# Mutating a minibinder against a Campylobacterota response regulator

The target is a two-component system response regulator from Campylobacterota, possibly only part of the full protein. The binder is an 88-residue minibinder. All structures here are models, and every effect on binding is a computed prediction, not a measurement.

Target sequence: MKRRILLLEDDQLLRETIVDFLEDRYTIIAVANGLEALEAHFNETFDLYLIDINVPQLNGIDFLQYLREKEDRVPAIFISSYNDLETIKKSFRVGADDYLKKPFAIEELDCRIEAVLRRYYAKSHTVEIGNRCQYDLFQRVLLCNGEAIYLPSKVMRLLELLIRNANRCTTNEEIIEALWHPSEEYSIGSIRIYLNTLRKYLGKESIKNVKGEGYILILNR

Starting binder sequence: MPSFSSSFFAFLAKDFGPPIAAVLAMIANLDGDPEDKDEARDAIQIFARIVFKYLKRNRGDDGIDEEDAEELEEFLDFLFDLVDDSDQ

Structure prediction before any mutation:
């Protein structure tokens, strides 16, 4: 799954240009004003905010300040025509992670996105599993003995759920909710097949069955 | 201005201060331009969806208090009336 980015930008041409450039690498939700950005925040989760300061309704600084007061810690990059020191200082005091001045090369925005995502997710983006496997949460790649392992989408989502709940029981109900839309048919047998696929690569001791309840991925700290 | 309970205003100020301030500022700056009125109506609708979703999430699907919902709807009607009457 691609990282999810909220783009708050009222200039239609710039908004479309950014989406077109980034959409093959990220899932972009683009909105034109601060209240739409707030609605998107209530509807979905994001890995990064790209925020134009000067947007209608709720301006970008007030938008981010509101989110930070609600304990939202998702990294944020401001995009702005302002280059005065006070606006830049206020942006970082509110909790921004970077500030990009307009006009900018789209490749510079891309580099800043990558730098912020690496800074926020790099320390926890590689998870050591067993003696020989590492899972890169950012690139969504399993490496075993240095070799990339293809995981089907549902198996990969199951692994990530188990990592999120590491050393604690992940219930069968949590697995079902994470892997299947309510309108899809599912099978408990499919869960066992997926777990056996994971055990094949991660080692048998890495995933324990809690009979009648669910499964535990065992990680060293 | 209609009479709303102090607890209702405390709720709005605590959890929705910035979005309601944005809506009120848009209304305060109206000068009769139909496009600006339409934009203000759209903002009120977005605000309404945010607050109703928050109430549903924090009080459950069946748990929205009828009094809270009625007071919110009265407040939204008041905001729409302000937009409609802005050129008088």
């Amino acid at each position: 799954m691609k990282r999810r980015i909220l783009l708050l930008e009222d200039d239609q041409l710039l908004r479309e240009t950014i989406v077109d450039f980034l959409e093959d690498r990220y899932t972009i939700i683009a909105v034109a004003n601060g209240l739409e950005a707030l609605e998107a925040h209530f509807n979905e989760t994001f890995d990064l905010y790209l925020i134009d300061i000067n947007v209608p309704q709720l301006n970008g600084i007030d938008f981010l300040q509101y989110l930070r007061e609600k304990e939202d810690r998702v990294p944020a990059i401001f995009i702005s025509s302002y280059n005065d020191l006070e606006t830049i200082k206020k942006s970082f005091r509110v909790g921004a992670d970077d500030y990009l001045k307009k006009p900018f090369a789209i490749e510079e925005l891309d580099c800043r996105i990558e730098a912020v995502l690496r800074r926020y997710y790099a320390k926890s983006h590689t998870v050591e599993i067993g003696n020989r496997c590492q899972y890169d949460l950012f690139q969504r790649v399993l490496l075993c003995n240095g070799e990339a392992i293809y995981l089907p989408s549902k198996v990969m989502r199951l692994l990530e759920l188990l990592i999120r709940n590491a050393n604690r029981c992940t219930t069968n109900e949590e697995i079902i909710e994470a892997l299947w839309h309510p309108s899809e048919e599912y099978s408990i047998g499919s869960i066992r097949i997926y777990l056996n696929t994971l055990r094949k690569y991660l080692g048998k001791e890495s995933i324990k069955n809690v009979k009648g309840e669910g499964y535990i991925l065992i990680l060293n700290r | 201005m209609p009479s709303f309970s102090s607890s209702f205003f405390a709720f709005l100020a605590k959890d929705f201060g910035p979005p309601i301030a944005a809506v009120l500022a848009m209304i305060a700056n109206l000068d009769g331009d139909p496009e600006d009125k339409d934009e203000a109506r759209d903002a009120i609708q977005i605000f309404a969806r945010i607050v109703f979703k928050y109430l549903k999430r924090n009080r459950g699907d069946d748990g929205i208090d009828e009094e809270d919902a009625e007071e919110l709807e009265e407040f939204l009607d008041f905001l729409f009336d302000l937009v409609d009457d802005s050129d008088q």

The site on the target comprises Leu35, Glu36, Leu38, Glu39, His41, Phe42, Asn43, Tyr66 and Lys70 in helices, and Gln57 and Leu58 in a loop. In the starting design, binder helix 1 meets target Leu38, Gln57, Tyr66 and Lys70, while helix 2 runs along the stretch from target Leu35 to Asn43. Each trial mutates the best design so far and is compared with it.

## Trial 1: Ile46Thr

Predicted affinity is essentially unchanged, and the mutation is not kept. Ile46, in binder helix 2, packs against target Leu35 and Glu39, and threonine does the same. Both side chains branch at the beta carbon, and a smaller, more polar one appears acceptable beside this partly charged surface.

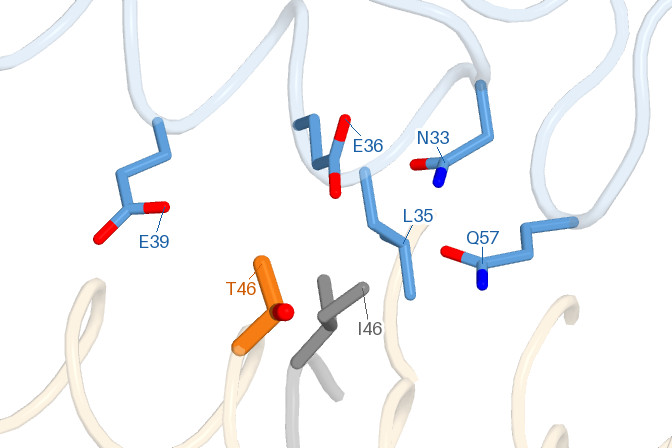
Ile46Thr near target Leu35, Glu36 and Glu39, with the old side chain in gray, the new one in orange and target residues in blue. Throughout, dashed lines are the polar contacts of just the one model drawn; the description keeps to bonds found in a majority of the models.

## Trial 2: Arg59Pro

This variant ranks level with the starting design, which stays in place. Neither residue makes a lasting target contact. Proline usually disrupts helices, but position 59 lies at the end of helix 2, where it probably disturbs little.

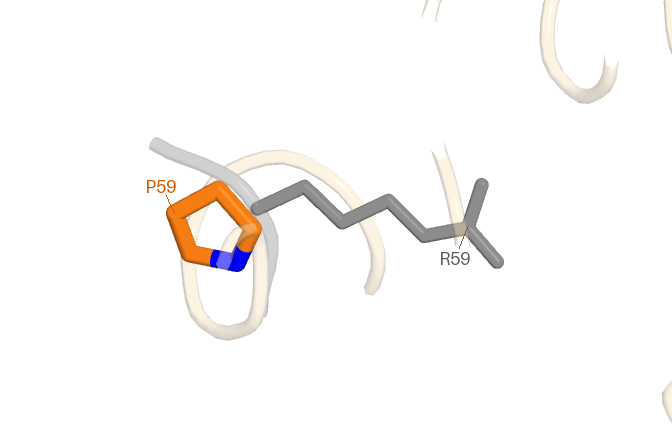
Arg59Pro, with no target residue close enough to draw.

## Trial 3: Phe16Met

Predicted affinity increases, and Met16 is carried forward. In binder helix 1, Phe16 only grazes target Phe42 and Tyr66, and methionine grazes Tyr66 alone. The new contacts arise on helix 2, where Arg49 packs against target Glu39, and Lys53 and Tyr54 against target Phe42. Exchanging a rigid ring for a flexible chain may let that helix settle closer to the target.

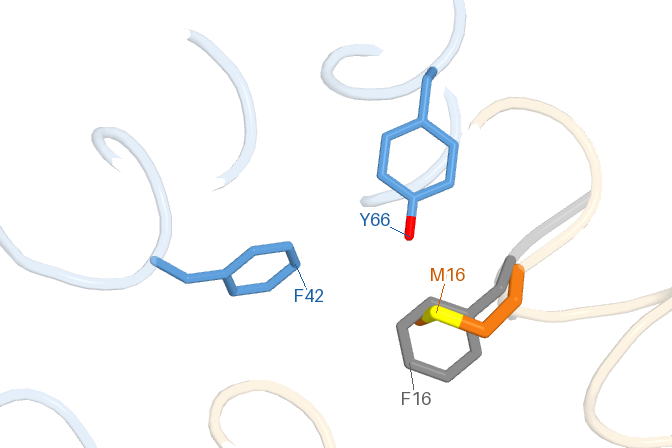
Phe16Met beside target Phe42 and Tyr66.

## Trial 4: Ala22Val + Lys53Ser

The pair ranks better and becomes the best design so far. On helix 1, valine keeps alanine's contacts with target Gln57 and Leu58 and also reaches Leu35. On helix 2, serine preserves lysine's hydrogen bond to target Asn43 but gives up its packing against Phe42 and Asn43. Binder Pro19 also loses contact with target Tyr66. Fuller hydrophobic packing by valine is a plausible source of the gain, although neither mutation is tested alone.

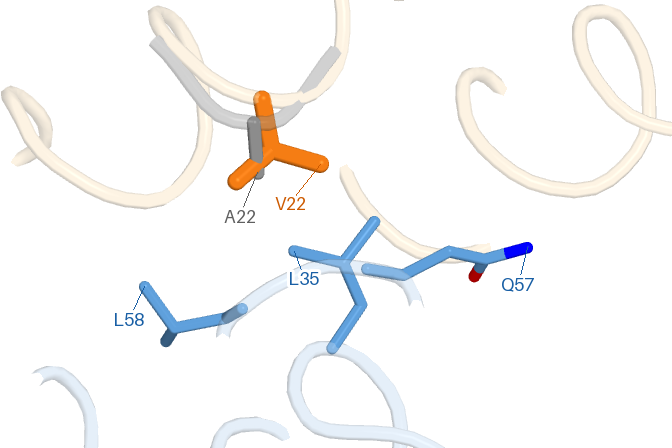
Ala22Val with target Leu35, Gln57 and Leu58.

## Trial 5: Pro19Leu + Tyr54Ile

The result is a large predicted loss, and both mutations are discarded. Beforehand, binder Pro19 rests against target Leu38 and binder Tyr54 against target Phe42. The variant cannot be placed reliably on the target, so its contacts are unknown. Leucine could crowd the interface or reshape helix 1, and isoleucine removes an aromatic partner for Phe42; either could be responsible.

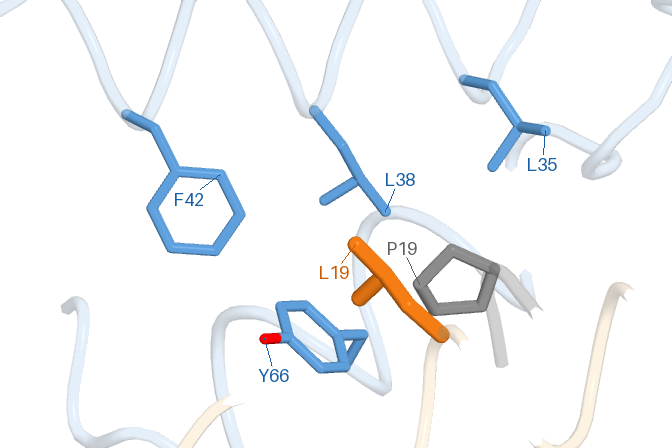
Pro19Leu with target Leu35, Leu38, Phe42 and Tyr66.

## Trial 6: Tyr54Leu

Computed binding goes down sharply, so Tyr54 stays. Leucine still touches target Phe42, but the surrounding interface rearranges. Binder Arg57 loses its hydrogen bond to the backbone of target His41, Ile50 leaves target Leu35, and Arg49 stops packing against target Glu39. New contacts from binder Lys14, Met16 and Ile46 to target Lys70, Phe42 and Glu39, respectively, do not compensate. Tyrosine's broad ring may seat helix 2 in a way an aliphatic side chain cannot, which would also fit the previous trial.

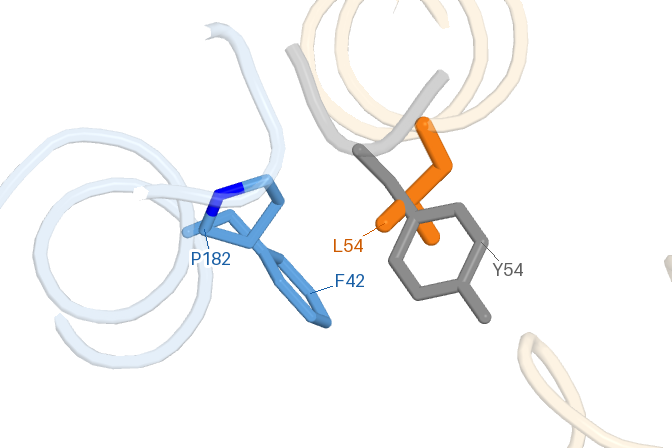
Tyr54Leu with target Phe42 and Pro182, the old binder superimposed on the new pose.

## Trial 7: Ile46Val + Ile50Ser

This combination scores far below the best design so far and is dropped. Binder Ile50 spans target Leu35, Leu38, Glu39 and Phe42, whereas serine reaches only Phe42. Valine at position 46 keeps the contact with target Leu35 and adds Glu36. Since the similarly shaped threonine is tolerated there in trial 1, the likelier cause is Ser50, a small polar residue that leaves a hydrophobic patch poorly covered.

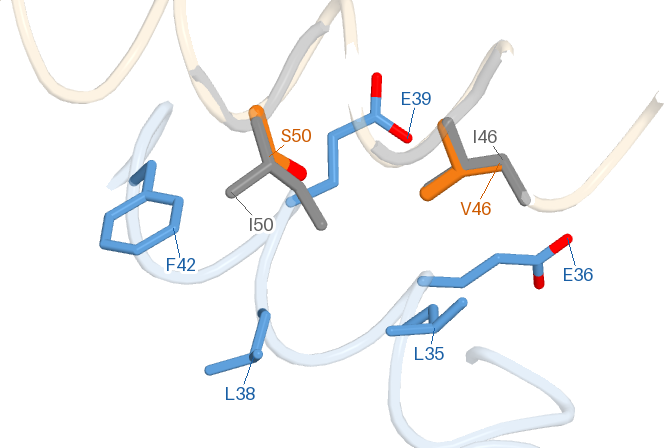
Ile46Val + Ile50Ser with target Leu35, Glu36, Leu38, Glu39 and Phe42, the old binder superimposed on the new pose.

## Trial 8: Ile46Lys

Predicted affinity holds steady, and Ile46 is retained. Lysine keeps the packing against target Leu35, adds packing and a salt bridge with Glu36, and forms a hydrogen bond to Gln57. These additions bring no net gain, perhaps because shedding water and immobilizing a long side chain cost about as much as the new interactions return.

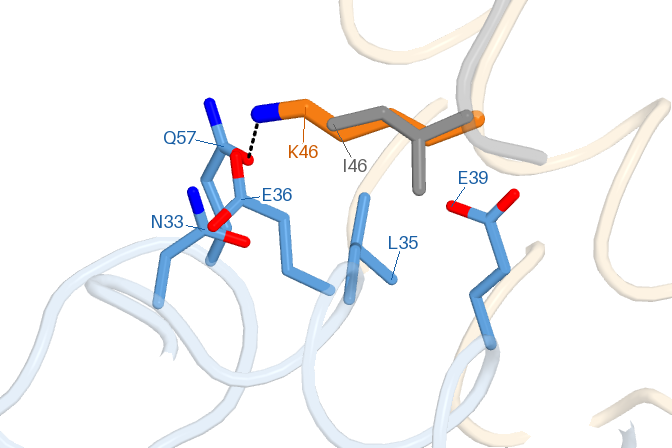
Ile46Lys near target Leu35, Glu36, Glu39 and Gln57.

## Trial 9: Phe9Gln + Ser53His

Computed binding goes up, and both mutations are carried forward. Position 9, in helix 1, has no stable target contact with either side chain. Histidine at position 53 trades serine's hydrogen bond to target Asn43 for packing against Phe42 and Asn43, and binder Pro19 regains target Tyr66. A polar aromatic ring plausibly suits a spot between a phenyl ring and an amide, though an indirect contribution from Gln9 cannot be excluded.

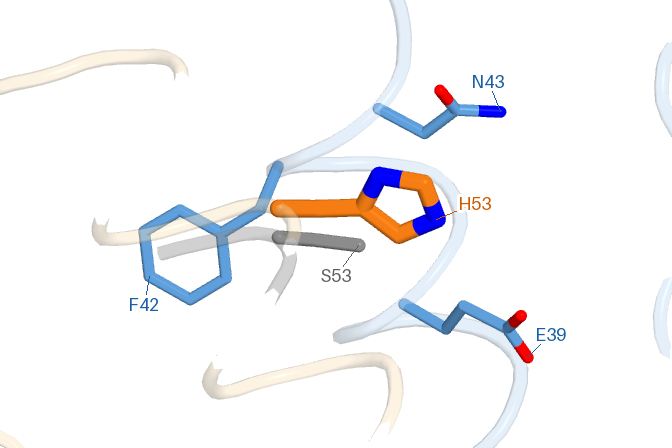
Ser53His with target Glu39, Phe42 and Asn43.

## Trial 10: Ala10Ser

The ranking hardly moves, and the mutation is set aside. Neither alanine nor serine at this helix 1 position engages the target, consistent with a neutral result for so small a change.

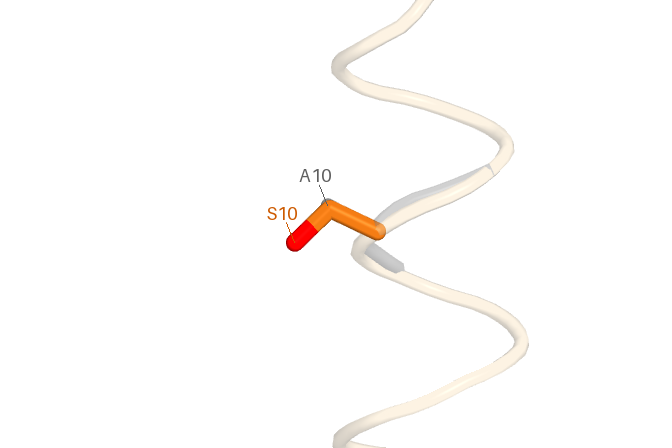
Ala10Ser, with no target residue near enough to show.

## Trial 11: Lys14Thr + Arg57Thr

Predicted affinity decreases steeply, and the pair is rejected. Binder Arg57, in helix 2, forms hydrogen bonds with target His41, including its backbone, and packs against Phe42. The much shorter threonine loses those bonds and only brushes Phe42. In helix 1, both Lys14 and Thr14 make marginal contact with target Lys70. The contacts therefore point to the loss of arginine's reach and hydrogen-bond donors, although that mutation is not isolated.

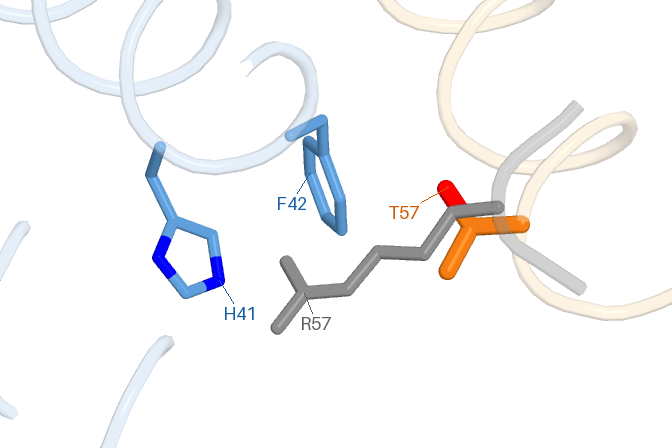
Arg57Thr beside target His41 and Phe42.

## Trial 12: Ala48Glu

There is no appreciable predicted gain or loss, so Ala48 remains. Although it belongs to helix 2, this position has no persistent target contact before or after, and the added negative charge appears to be tolerated.

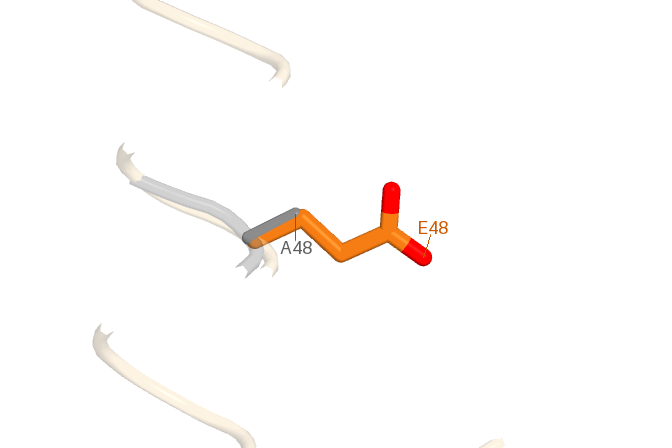
Ala48Glu, with the old binder superimposed on the new pose and no target residue within drawing range.

## Trial 13: Asp31Thr + Gly60Arg

The variant ranks worse and is not adopted. Both positions lie in binder loops and have no steady contact with the target in either form, so the contacts do not explain the loss. Aspartate and glycine often support turns and helix ends, which makes an effect on the binder's own shape possible.

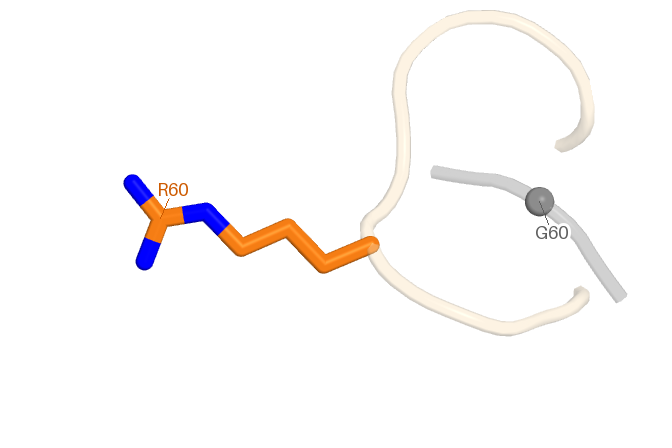
Gly60Arg, with the old binder superimposed on the new pose and no target residue close enough to draw.

## Trial 14: His53Ile + Gln88Asn

A large predicted loss follows, and neither mutation is kept. Isoleucine touches target Phe42 and Asn43 as histidine does, but binder Ile50 loses target Leu35. The terminal residue 88 stays out of contact in both forms. Position 53 is thus the likelier cause: a branched, nonpolar side chain may fit less well than a flat, polar ring and shift helix 2.

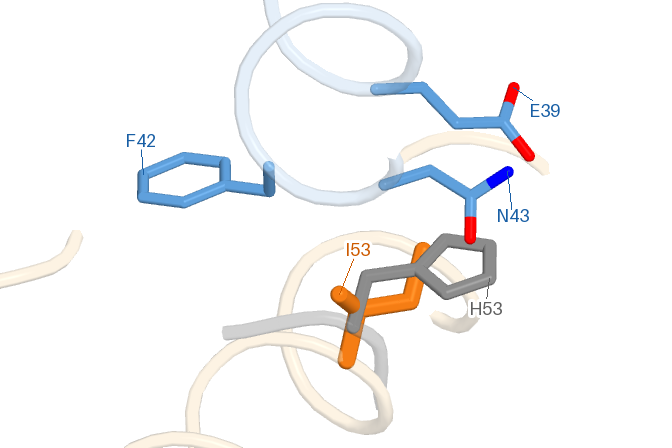
His53Ile with target Glu39, Phe42 and Asn43.

## Trial 15: Ser7Glu + Asp62Asn

This pair scores about the same as the best design so far, which is left unchanged. Position 7 in helix 1 and position 62 in a loop make no sustained target contact, and shifting a negative charge between them has little apparent effect.

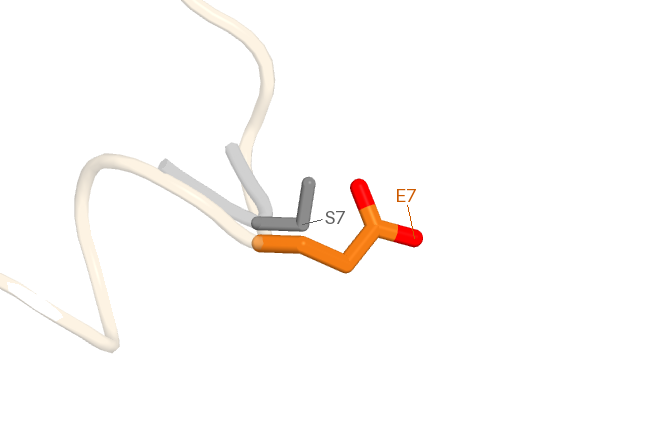
Ser7Glu, with no target residue near enough to show.

## Trial 16: His53Met

Predicted affinity decreases, so His53 is retained. Methionine packs against target Phe42 and Asn43 and extends to Glu39. Meanwhile, binder Ile46 moves from target Glu36 to Glu39, and Pro19 loses target Tyr66. This single mutation shows that histidine is favored over methionine despite the latter's wider reach, possibly because the ring holds the rest of the interface in a better position.

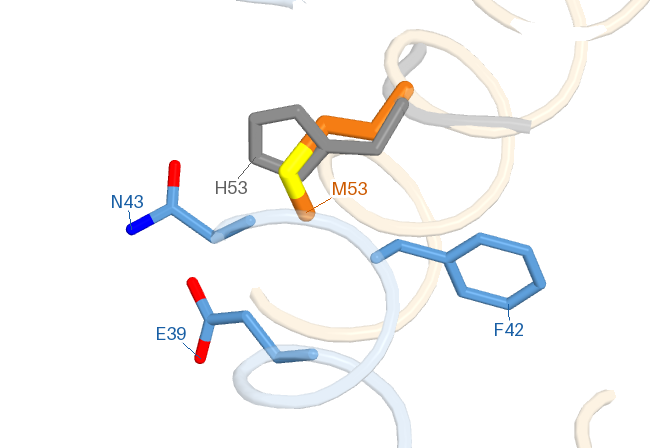
His53Met with target Glu39, Phe42 and Asn43, the old binder superimposed on the new pose.

## Trial 17: Ala43Val

Computed binding goes down, and the mutation is discarded. Binder Ala43, in helix 2, lightly touches target Leu35, and valine adds only a glancing contact with Gln57. At the same time, binder Met26 loses target Gln57 and Ile46 loses target Glu36. The extra bulk may nudge this end of the binder away from the target.

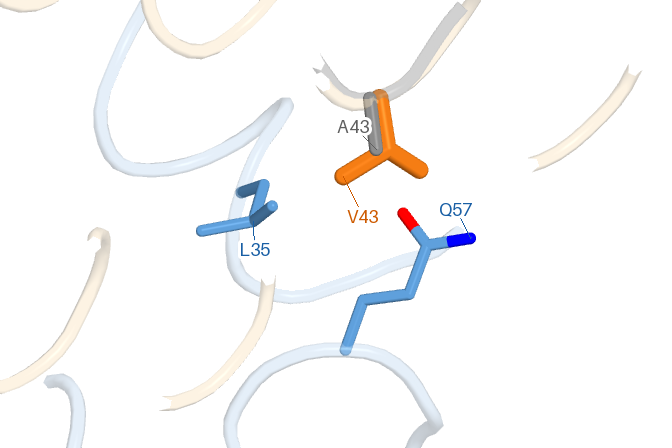
Ala43Val with target Leu35 and Gln57, the old binder superimposed on the new pose.

## The final design

The best design overall comes from trial 9 and differs from the start by Phe9Gln + Phe16Met + Ala22Val + Lys53His. It ranks far better than the starting design, and its interface is predicted with confidence.

Final binder sequence: MPSFSSSFQAFLAKDMGPPIAVVLAMIANLDGDPEDKDEARDAIQIFARIVFHYLKRNRGDDGIDEEDAEELEEFLDFLFDLVDDSDQ

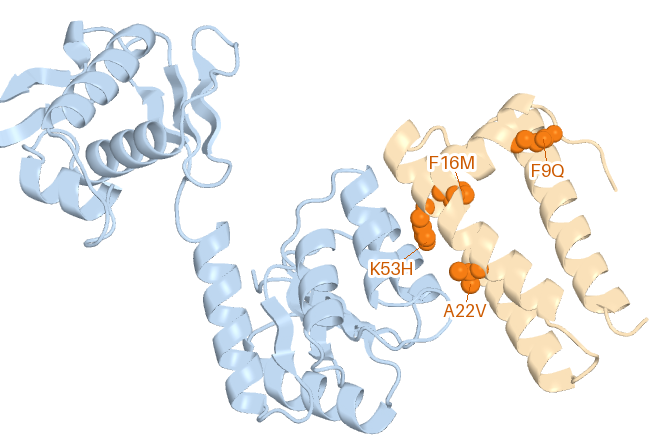
The final complex, with the target in pale blue, the binder in pale orange and side chains that differ from the start as orange spheres.

## What this target wants from a binder

The predictions favor hydrophobic coverage of target Leu35, Leu38 and Phe42. On binder helix 2, that means a sizeable nonpolar residue such as Ile50, an aromatic Tyr54 against Phe42, and a polar ring, His53, between Phe42 and Asn43. Long, positively charged side chains border this patch: binder Arg57 hydrogen-bonds to target His41, and Arg49 forms a salt bridge with target Glu39.

On helix 1, the favored design places compact side chains against the target, with Pro18 and Pro19 at Tyr66, Pro19 also at Leu38, and Val22 at Leu35, Gln57 and Leu58. Methionine is preferred to phenylalanine at position 16. Binder Asp15 pairs with target Lys70 and hydrogen-bonds to Tyr66 through a backbone group, while binder Met26 and Glu39 meet target Gln57. Of these, Asp15, Pro18, Met26 and Glu39 are never varied, nor is Arg49, so their importance is inferred from the model alone.

Position 46 accepts isoleucine, threonine or lysine with little predicted difference. The predictions disfavor aliphatic replacements for Tyr54 or His53 and extra bulk at binder position 43. On the evidence of paired mutations, they also argue against shortening Ile50 or Arg57, replacing Pro19, or assuming that loops away from the target can be changed freely.